# Nanobody variants against an SMI1/KNR4 family protein

The target is an SMI1/KNR4 family protein from Eubacteriales: MKLILRLLSIDKIEDFEKIYRMVLPEKYKLFIIEFGGGYFGYANIYSLDNSSNYFIMKHKSFVPNVYLPIADNGCGDFYVLKCNGEYCSDKIYYYTHDSQEITETAYHDILEYLLDVGLKAL

The starting nanobody binder, numbered sequentially along its chain like the target: QVQLQESGGGLVQAGGSLRLSCAASGSDSSFLLTDWDRQAPGKQRELVATILGTRLTAYADSVKGRFTISRDNAKNTVYLQMNSLKPEDTAVYYCNALWRIGGGEQVNYWGQGTQVTVSS

All structures and binding outcomes here are predictions, untested by experiment.

## CDR2 and its neighbouring loops

Problem: What do the binder replacements Thr54Arg and Arg100Lys do to the interaction?

Solution: They loosen it greatly in the prediction, so the starting design remains the incumbent. Thr54 has no stable partner, while Arg100 in CDR3 rests on target Leu7. The variant cannot be placed reliably, and these contacts do not explain why.

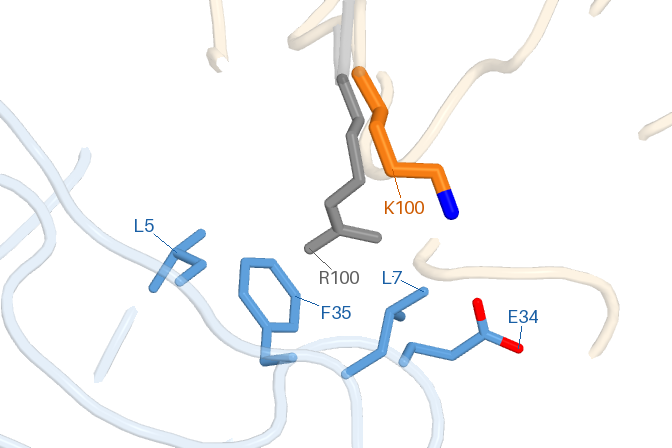
Arg100Lys overlaid on the incumbent's pose near target Leu5, Leu7, Glu34 and Phe35, with the old side chain gray, the new orange and the target blue. These views use one predicted model apiece and draw its polar contacts as dashes; the description keeps to bonds found in a majority of the models.

Problem: True or false: the variant with Arg55Gly, Leu56Ile and Glu105Asp binds less tightly than the incumbent?

Solution: True; predicted binding is far weaker, with no dependable pose. In CDR2, Arg55 forms a salt bridge with target Glu26 and lies against Leu30, while Leu56 meets target Lys27, Phe31 and Leu111. Glycine removes a side chain and isoleucine moves a branch, so either could matter. Glu105 only grazes target Lys2.

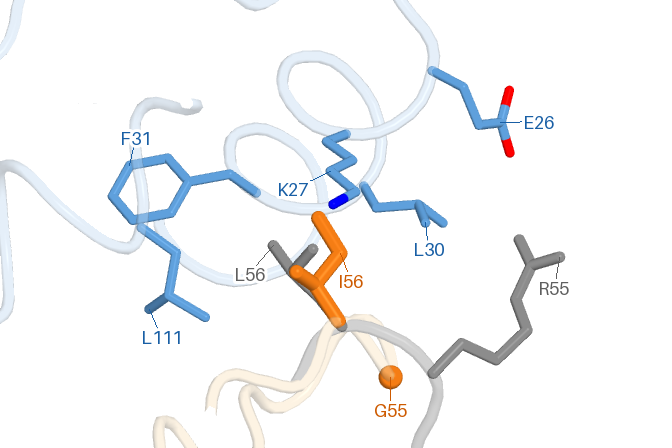
Arg55Gly and Leu56Ile overlaid on the incumbent's pose near target Glu26, Lys27, Leu30 and Phe31.

Problem: Would swapping the incumbent for the variant with Leu33Ala and Gln106Ala improve our hit?

Solution: No, it is a large predicted setback, and the pose becomes uncertain. Leu33 in CDR1 covers target Leu119, and Gln106 in CDR3 leans on target Leu5. Alanine is probably too short to keep such contacts.

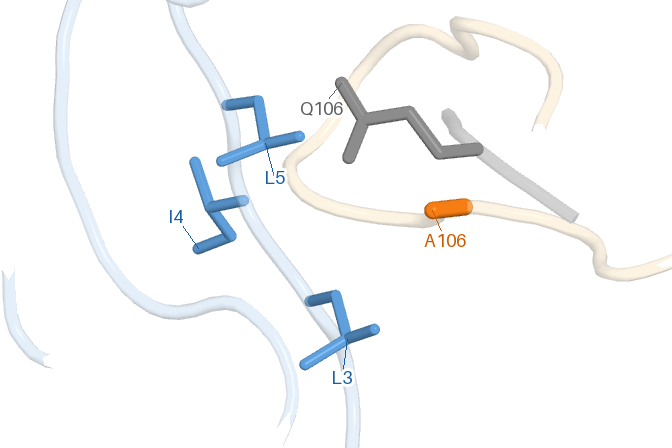
Gln106Ala overlaid on the incumbent's pose near target Leu3, Ile4 and Leu5.

Problem: If you tried Leu33Phe and Arg55Lys, what outcome would you anticipate?

Solution: A steep decline in modelled binding, with no trustworthy placement. Phenylalanine may crowd target Leu119. Lysine keeps the positive charge, but may not reproduce arginine's reach toward target Glu26.

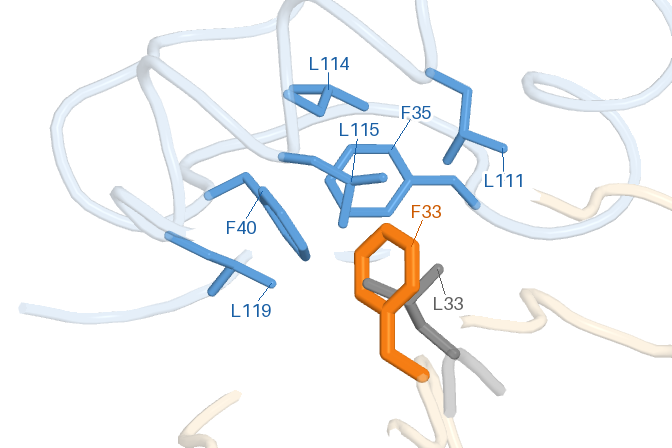
Leu33Phe near target Phe35, Leu115 and Leu119.

Problem: Which direction does binding move with Leu56Trp and Ala58Gln?

Solution: Sharply downward in the prediction, leaving the pose unresolved. Tryptophan may be too bulky for Leu56's place beside target Phe31. Ala58, which just brushes target Leu111 and Leu115, also becomes polar next to that hydrophobic surface.

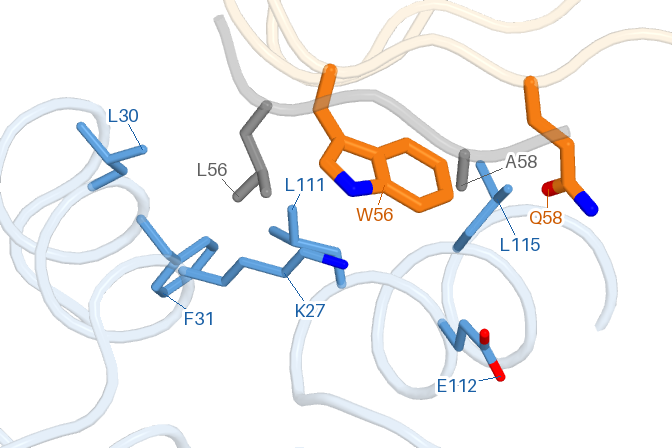
Leu56Trp and Ala58Gln near target Lys27, Phe31, Leu111 and Leu115.

## CDR1 and the target's hydrophobic face

Problem: True or false: Leu32Asp, Asp35Ile, Leu52Ile and Arg55Ser together make a weaker binder?

Solution: True, it is predicted to be much weaker and finds no convincing pose. Leu32 sits on target Leu5 and Phe35, an unpromising place for a charge. The variant also reshapes Leu52, which lies against target Phe31, Glu34 and Phe35, and removes the salt-bridging Arg55. Asp35 only skims target Leu115. No single cause can be isolated.

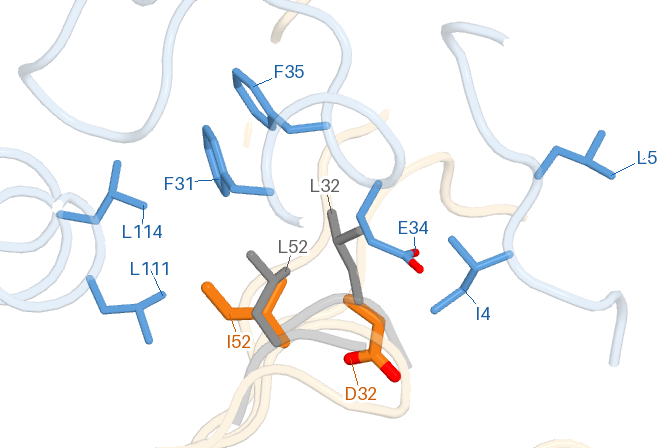
Leu32Asp and Leu52Ile near target Leu5, Phe31, Glu34 and Phe35.

Problem: What do Ser30Gly, Thr34Ile and Gln106Pro do to the interaction?

Solution: They loosen the modelled interaction severely, and no pose is credible. Of the original residues, only Gln106 has a steady partner, target Leu5. Proline could distort CDR3, although the other replacements might disturb CDR1.

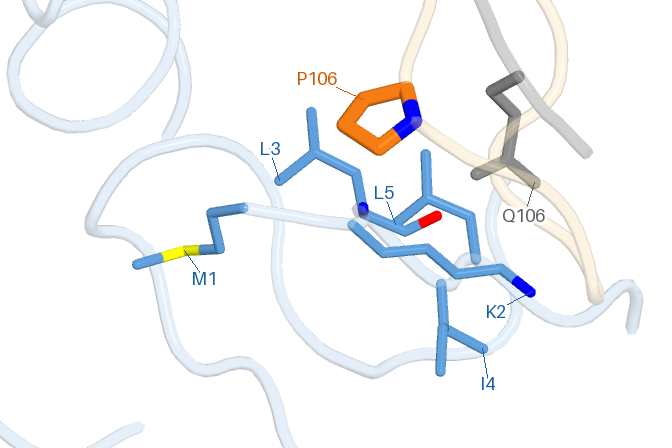
Gln106Pro overlaid on the incumbent's pose near target Leu3, Ile4 and Leu5.

Problem: True or false: the variant with Gly53Asn, Leu56Tyr, Ala58Leu and Asn108Arg binds less tightly than the incumbent?

Solution: True, far less tightly by prediction, with its position in doubt. A ring again replaces Leu56 and may fit poorly between target Lys27, Phe31 and Leu111. Gly53 and Ala58 make only glancing contacts and Asn108 no steady one, but their replacements could contribute.

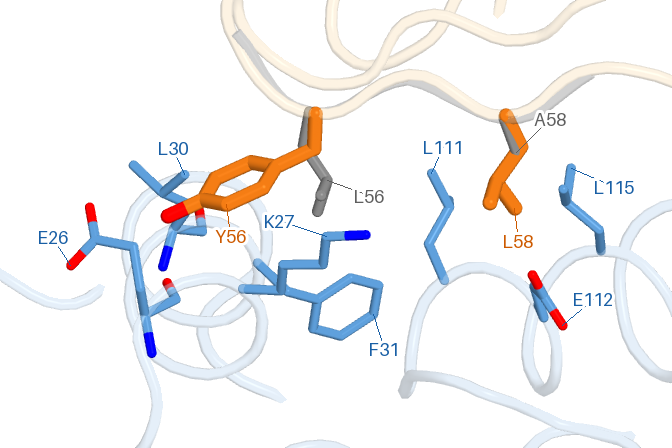
Leu56Tyr and Ala58Leu overlaid on the incumbent's pose near target Lys27, Phe31, Leu111 and Leu115.

Problem: Would swapping the incumbent for the variant with Leu32Ile, Asp35Asn, Thr57Asn and Gly104Asp improve our hit?

Solution: Yes, it is a predicted improvement and becomes the incumbent, carrying all these replacements forward. Ile32 keeps target Phe35 but leaves Leu5, and Asn35 gives up the slight touch on target Leu115. Asn57 grazes target Leu111 as threonine did, while position 104 stays unengaged. Binder Thr50 and Ala58 now settle onto target Leu111. That packing, or losing a charge near Leu115, may account for the gain.

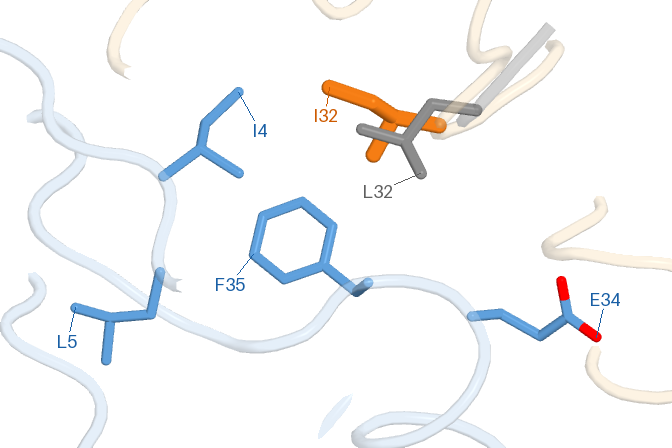
Leu32Ile near target Ile4, Leu5, Glu34 and Phe35.

## Position 55 and CDR3

Problem: If you tried Thr54Arg and Arg55Leu, what outcome would you anticipate?

Solution: A large decline in predicted binding, without a reliable pose. Thr54 has no steady contact to lose. Leucine at 55 could cover target Leu30 but cannot pair with Glu26, and an arginine next door apparently does not compensate.

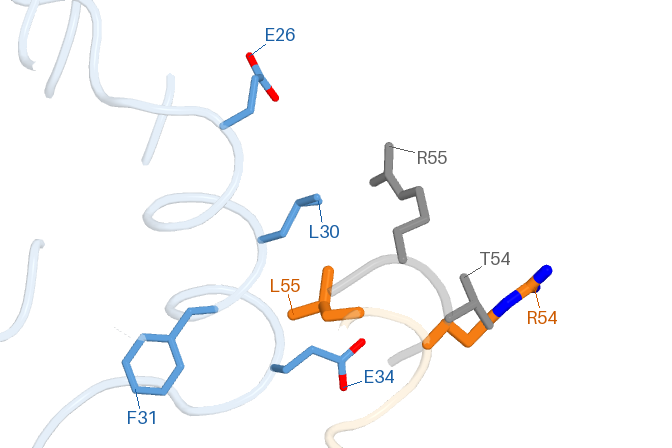
Thr54Arg and Arg55Leu near target Glu26, Leu30, Phe31 and Glu34.

Problem: Which direction does binding move with Arg55Leu, Arg100Lys and Gly103Asp?

Solution: Far downward in the model, which cannot place the variant with confidence. Arg100 rests on target Leu7 and Gly103 has no lasting partner. Removing Arg55 and its bridge to target Glu26 is the recurring suspect.

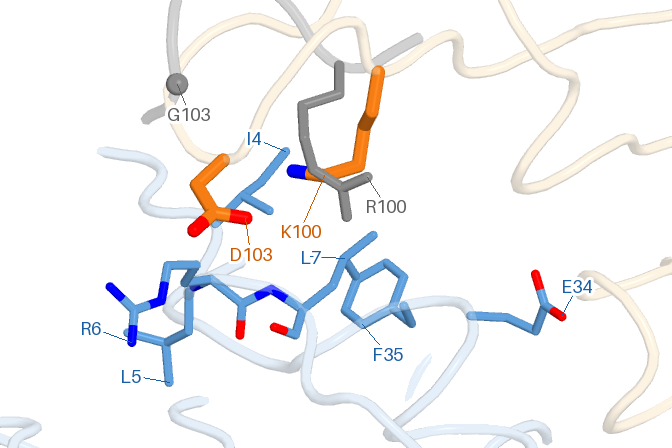
Arg100Lys and Gly103Asp overlaid on the incumbent's pose near target Leu5, Arg6, Leu7 and Glu34.

Problem: True or false: Leu52Lys, Arg100Trp and Gly103Pro together make a weaker binder?

Solution: True, the prediction is much weaker and the pose undetermined. Lysine brings a charge to where Leu52 meets target Phe31 and Phe35, which is probably costly despite nearby Glu34. Tryptophan in place of Arg100, beside target Leu7, and proline at the unengaged 103 may also reshape CDR3.

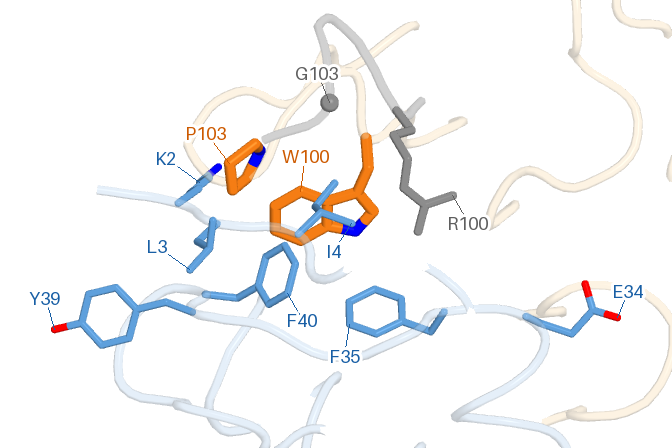
Arg100Trp and Gly103Pro overlaid on the incumbent's pose near target Ile4, Glu34, Phe35 and Phe40.

Problem: What do Arg55Leu and Gly103Asp alone do to the interaction?

Solution: They loosen it greatly in the prediction, and the binder shifts. Leu55 loses the bridge to target Glu26 and nestles among Leu30, Phe31, Glu34, Phe35 and Leu111, while Asp103 skims target Ile4, Leu5 and Arg6. Binder Ile32, Leu33 and Thr54 find new contacts, but binder Leu47, Thr50 and Leu52 lose target Leu115, Leu111 and Phe31, respectively. The new packing seems to come at the expense of the original fit.

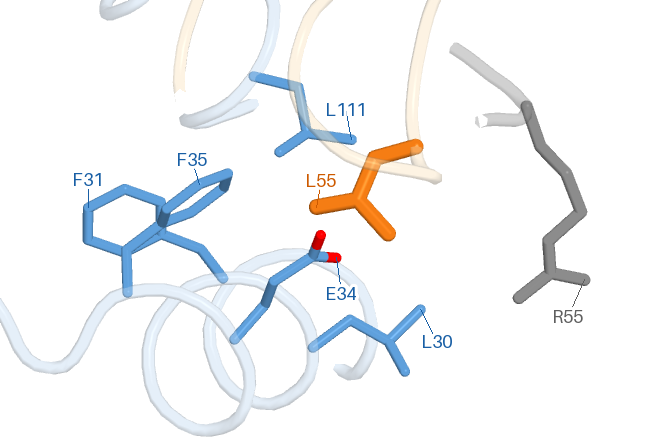
Arg55Leu near target Leu30, Phe31, Glu34, Phe35 and Leu111, with the old binder overlaid on the new pose.

Problem: True or false: the variant with Ile32Met, Asp104Leu, Glu105Phe and Gln106Arg binds less tightly than the incumbent?

Solution: True; computed binding is far weaker. Phe105 gains target Phe40, but Leu104 finds no partner and Arg106 drops glutamine's contact with target Ile4. Met32 only brushes target Phe35, which binder Leu52 also loses. Uncovering Phe35 plausibly outweighs the new aromatic contact.

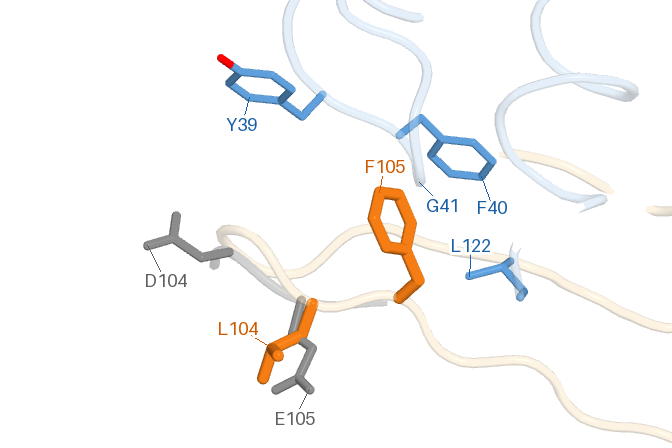
Asp104Leu and Glu105Phe near target Tyr39, Phe40 and Leu122, with the old binder overlaid on the new pose.

Problem: Would swapping the incumbent for the variant with Ile32Leu and Gln106Tyr improve our hit?

Solution: No, it is a predicted setback, though a milder one. Leu32 keeps target Phe35, while Tyr106 trades target Ile4 for Met1 and Leu3. These contacts do not clearly explain the decline.

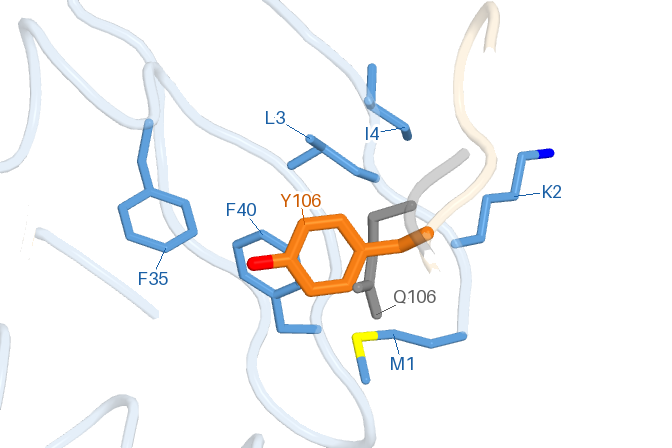
Gln106Tyr near target Met1, Leu3 and Ile4.

## The flanks of the interface

Problem: If you tried Thr54Arg and Ala58Tyr, what outcome would you anticipate?

Solution: An improvement in predicted binding, so both pass into the new incumbent. Where Ala58 rests on target Leu111, tyrosine extends to Glu112, Leu115 and Leu122. Binder framework residue Leu47 also gains target Leu122. Position 54 still has no steady partner, so the ring's broad coverage is the likelier cause, though it is not tested alone.

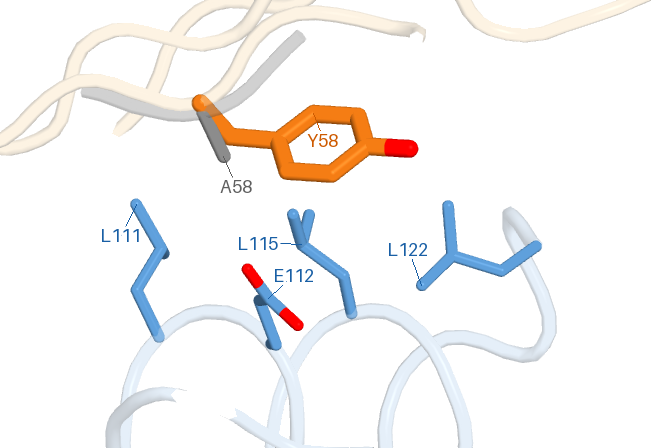
Ala58Tyr near target Leu111, Glu112, Leu115 and Leu122.

Problem: Which direction does binding move with Asp28Ile, Arg100Lys and Gly103Asp?

Solution: Upward in the prediction, and all are kept. Positions 28 and 103 remain unengaged, and Lys100 grazes only target Leu5, where arginine also brushed Leu7 and Glu34. Binder Arg54 now lies against target Glu34 and forms a backbone hydrogen bond with it, while binder Ile32 gains target Leu3. Binder Leu52 and Leu98 lose target Glu34 and Phe40, respectively. The benefit seems indirect, and since Arg100Lys and Gly103Asp also appear in poor variants, context probably matters.

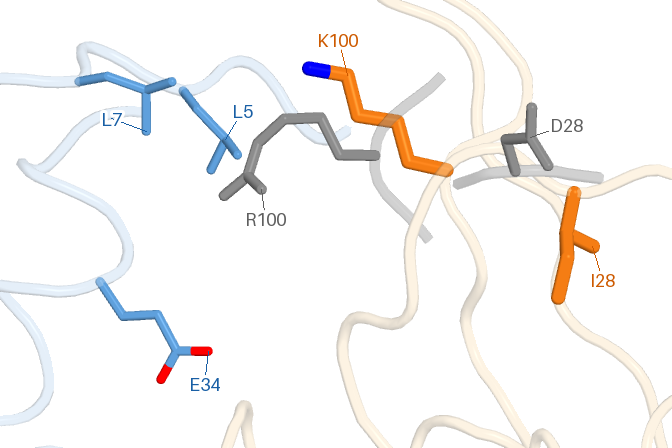
Asp28Ile and Arg100Lys with target Leu5, Leu7 and Glu34.

## What this target wants

This last incumbent is the best design overall, with a confidently modelled interface and far better predicted binding than the start: QVQLQESGGGLVQAGGSLRLSCAASGSISSFILTNWDRQAPGKQRELVATILGRRLNYYADSVKGRFTISRDNAKNTVYLQMNSLKPEDTAVYYCNALWKIGDDEQVNYWGQGTQVTVSS

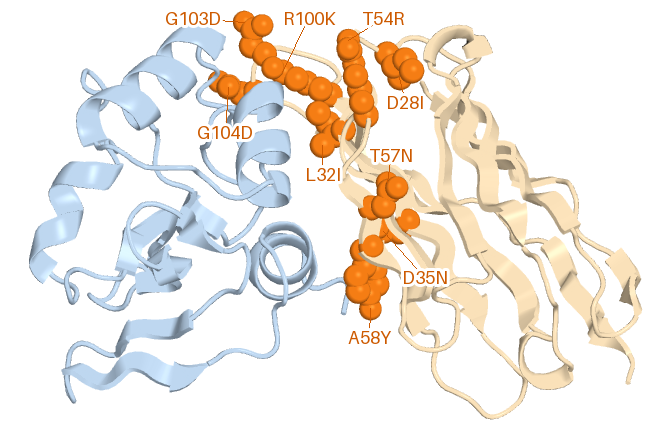
The final complex, with the target pale blue, the binder pale orange and side chains that differ from the start as orange spheres.

The predictions favor a largely hydrophobic CDR2 against the target's helices. Binder Leu52 covers target Phe31, Phe35 and Leu111, and binder Leu56 meets target Lys27 and Phe31. Position 58 suits a broad ring such as tyrosine, which joins binder Leu47 and Thr50 over target Leu111, Leu115 and Leu122.

At the edges, they favor aliphatic side chains: binder Leu33 on target Leu119, and binder Ile32 and Leu98 on target Leu3. Binder Gln106 adds a hydrogen bond to that leucine's backbone, and binder Arg54 engages target Glu34. Arginine is also favored at 55. Every variant lacking it fares far worse, although the final model shows it resting on target Leu30 without the earlier salt bridge.

The predictions discourage charges at binder positions 32 and 52, resizing Leu33, reshaping Leu56, and replacing Arg55 or Gln106. Every variant combines several replacements, so these preferences remain inferences.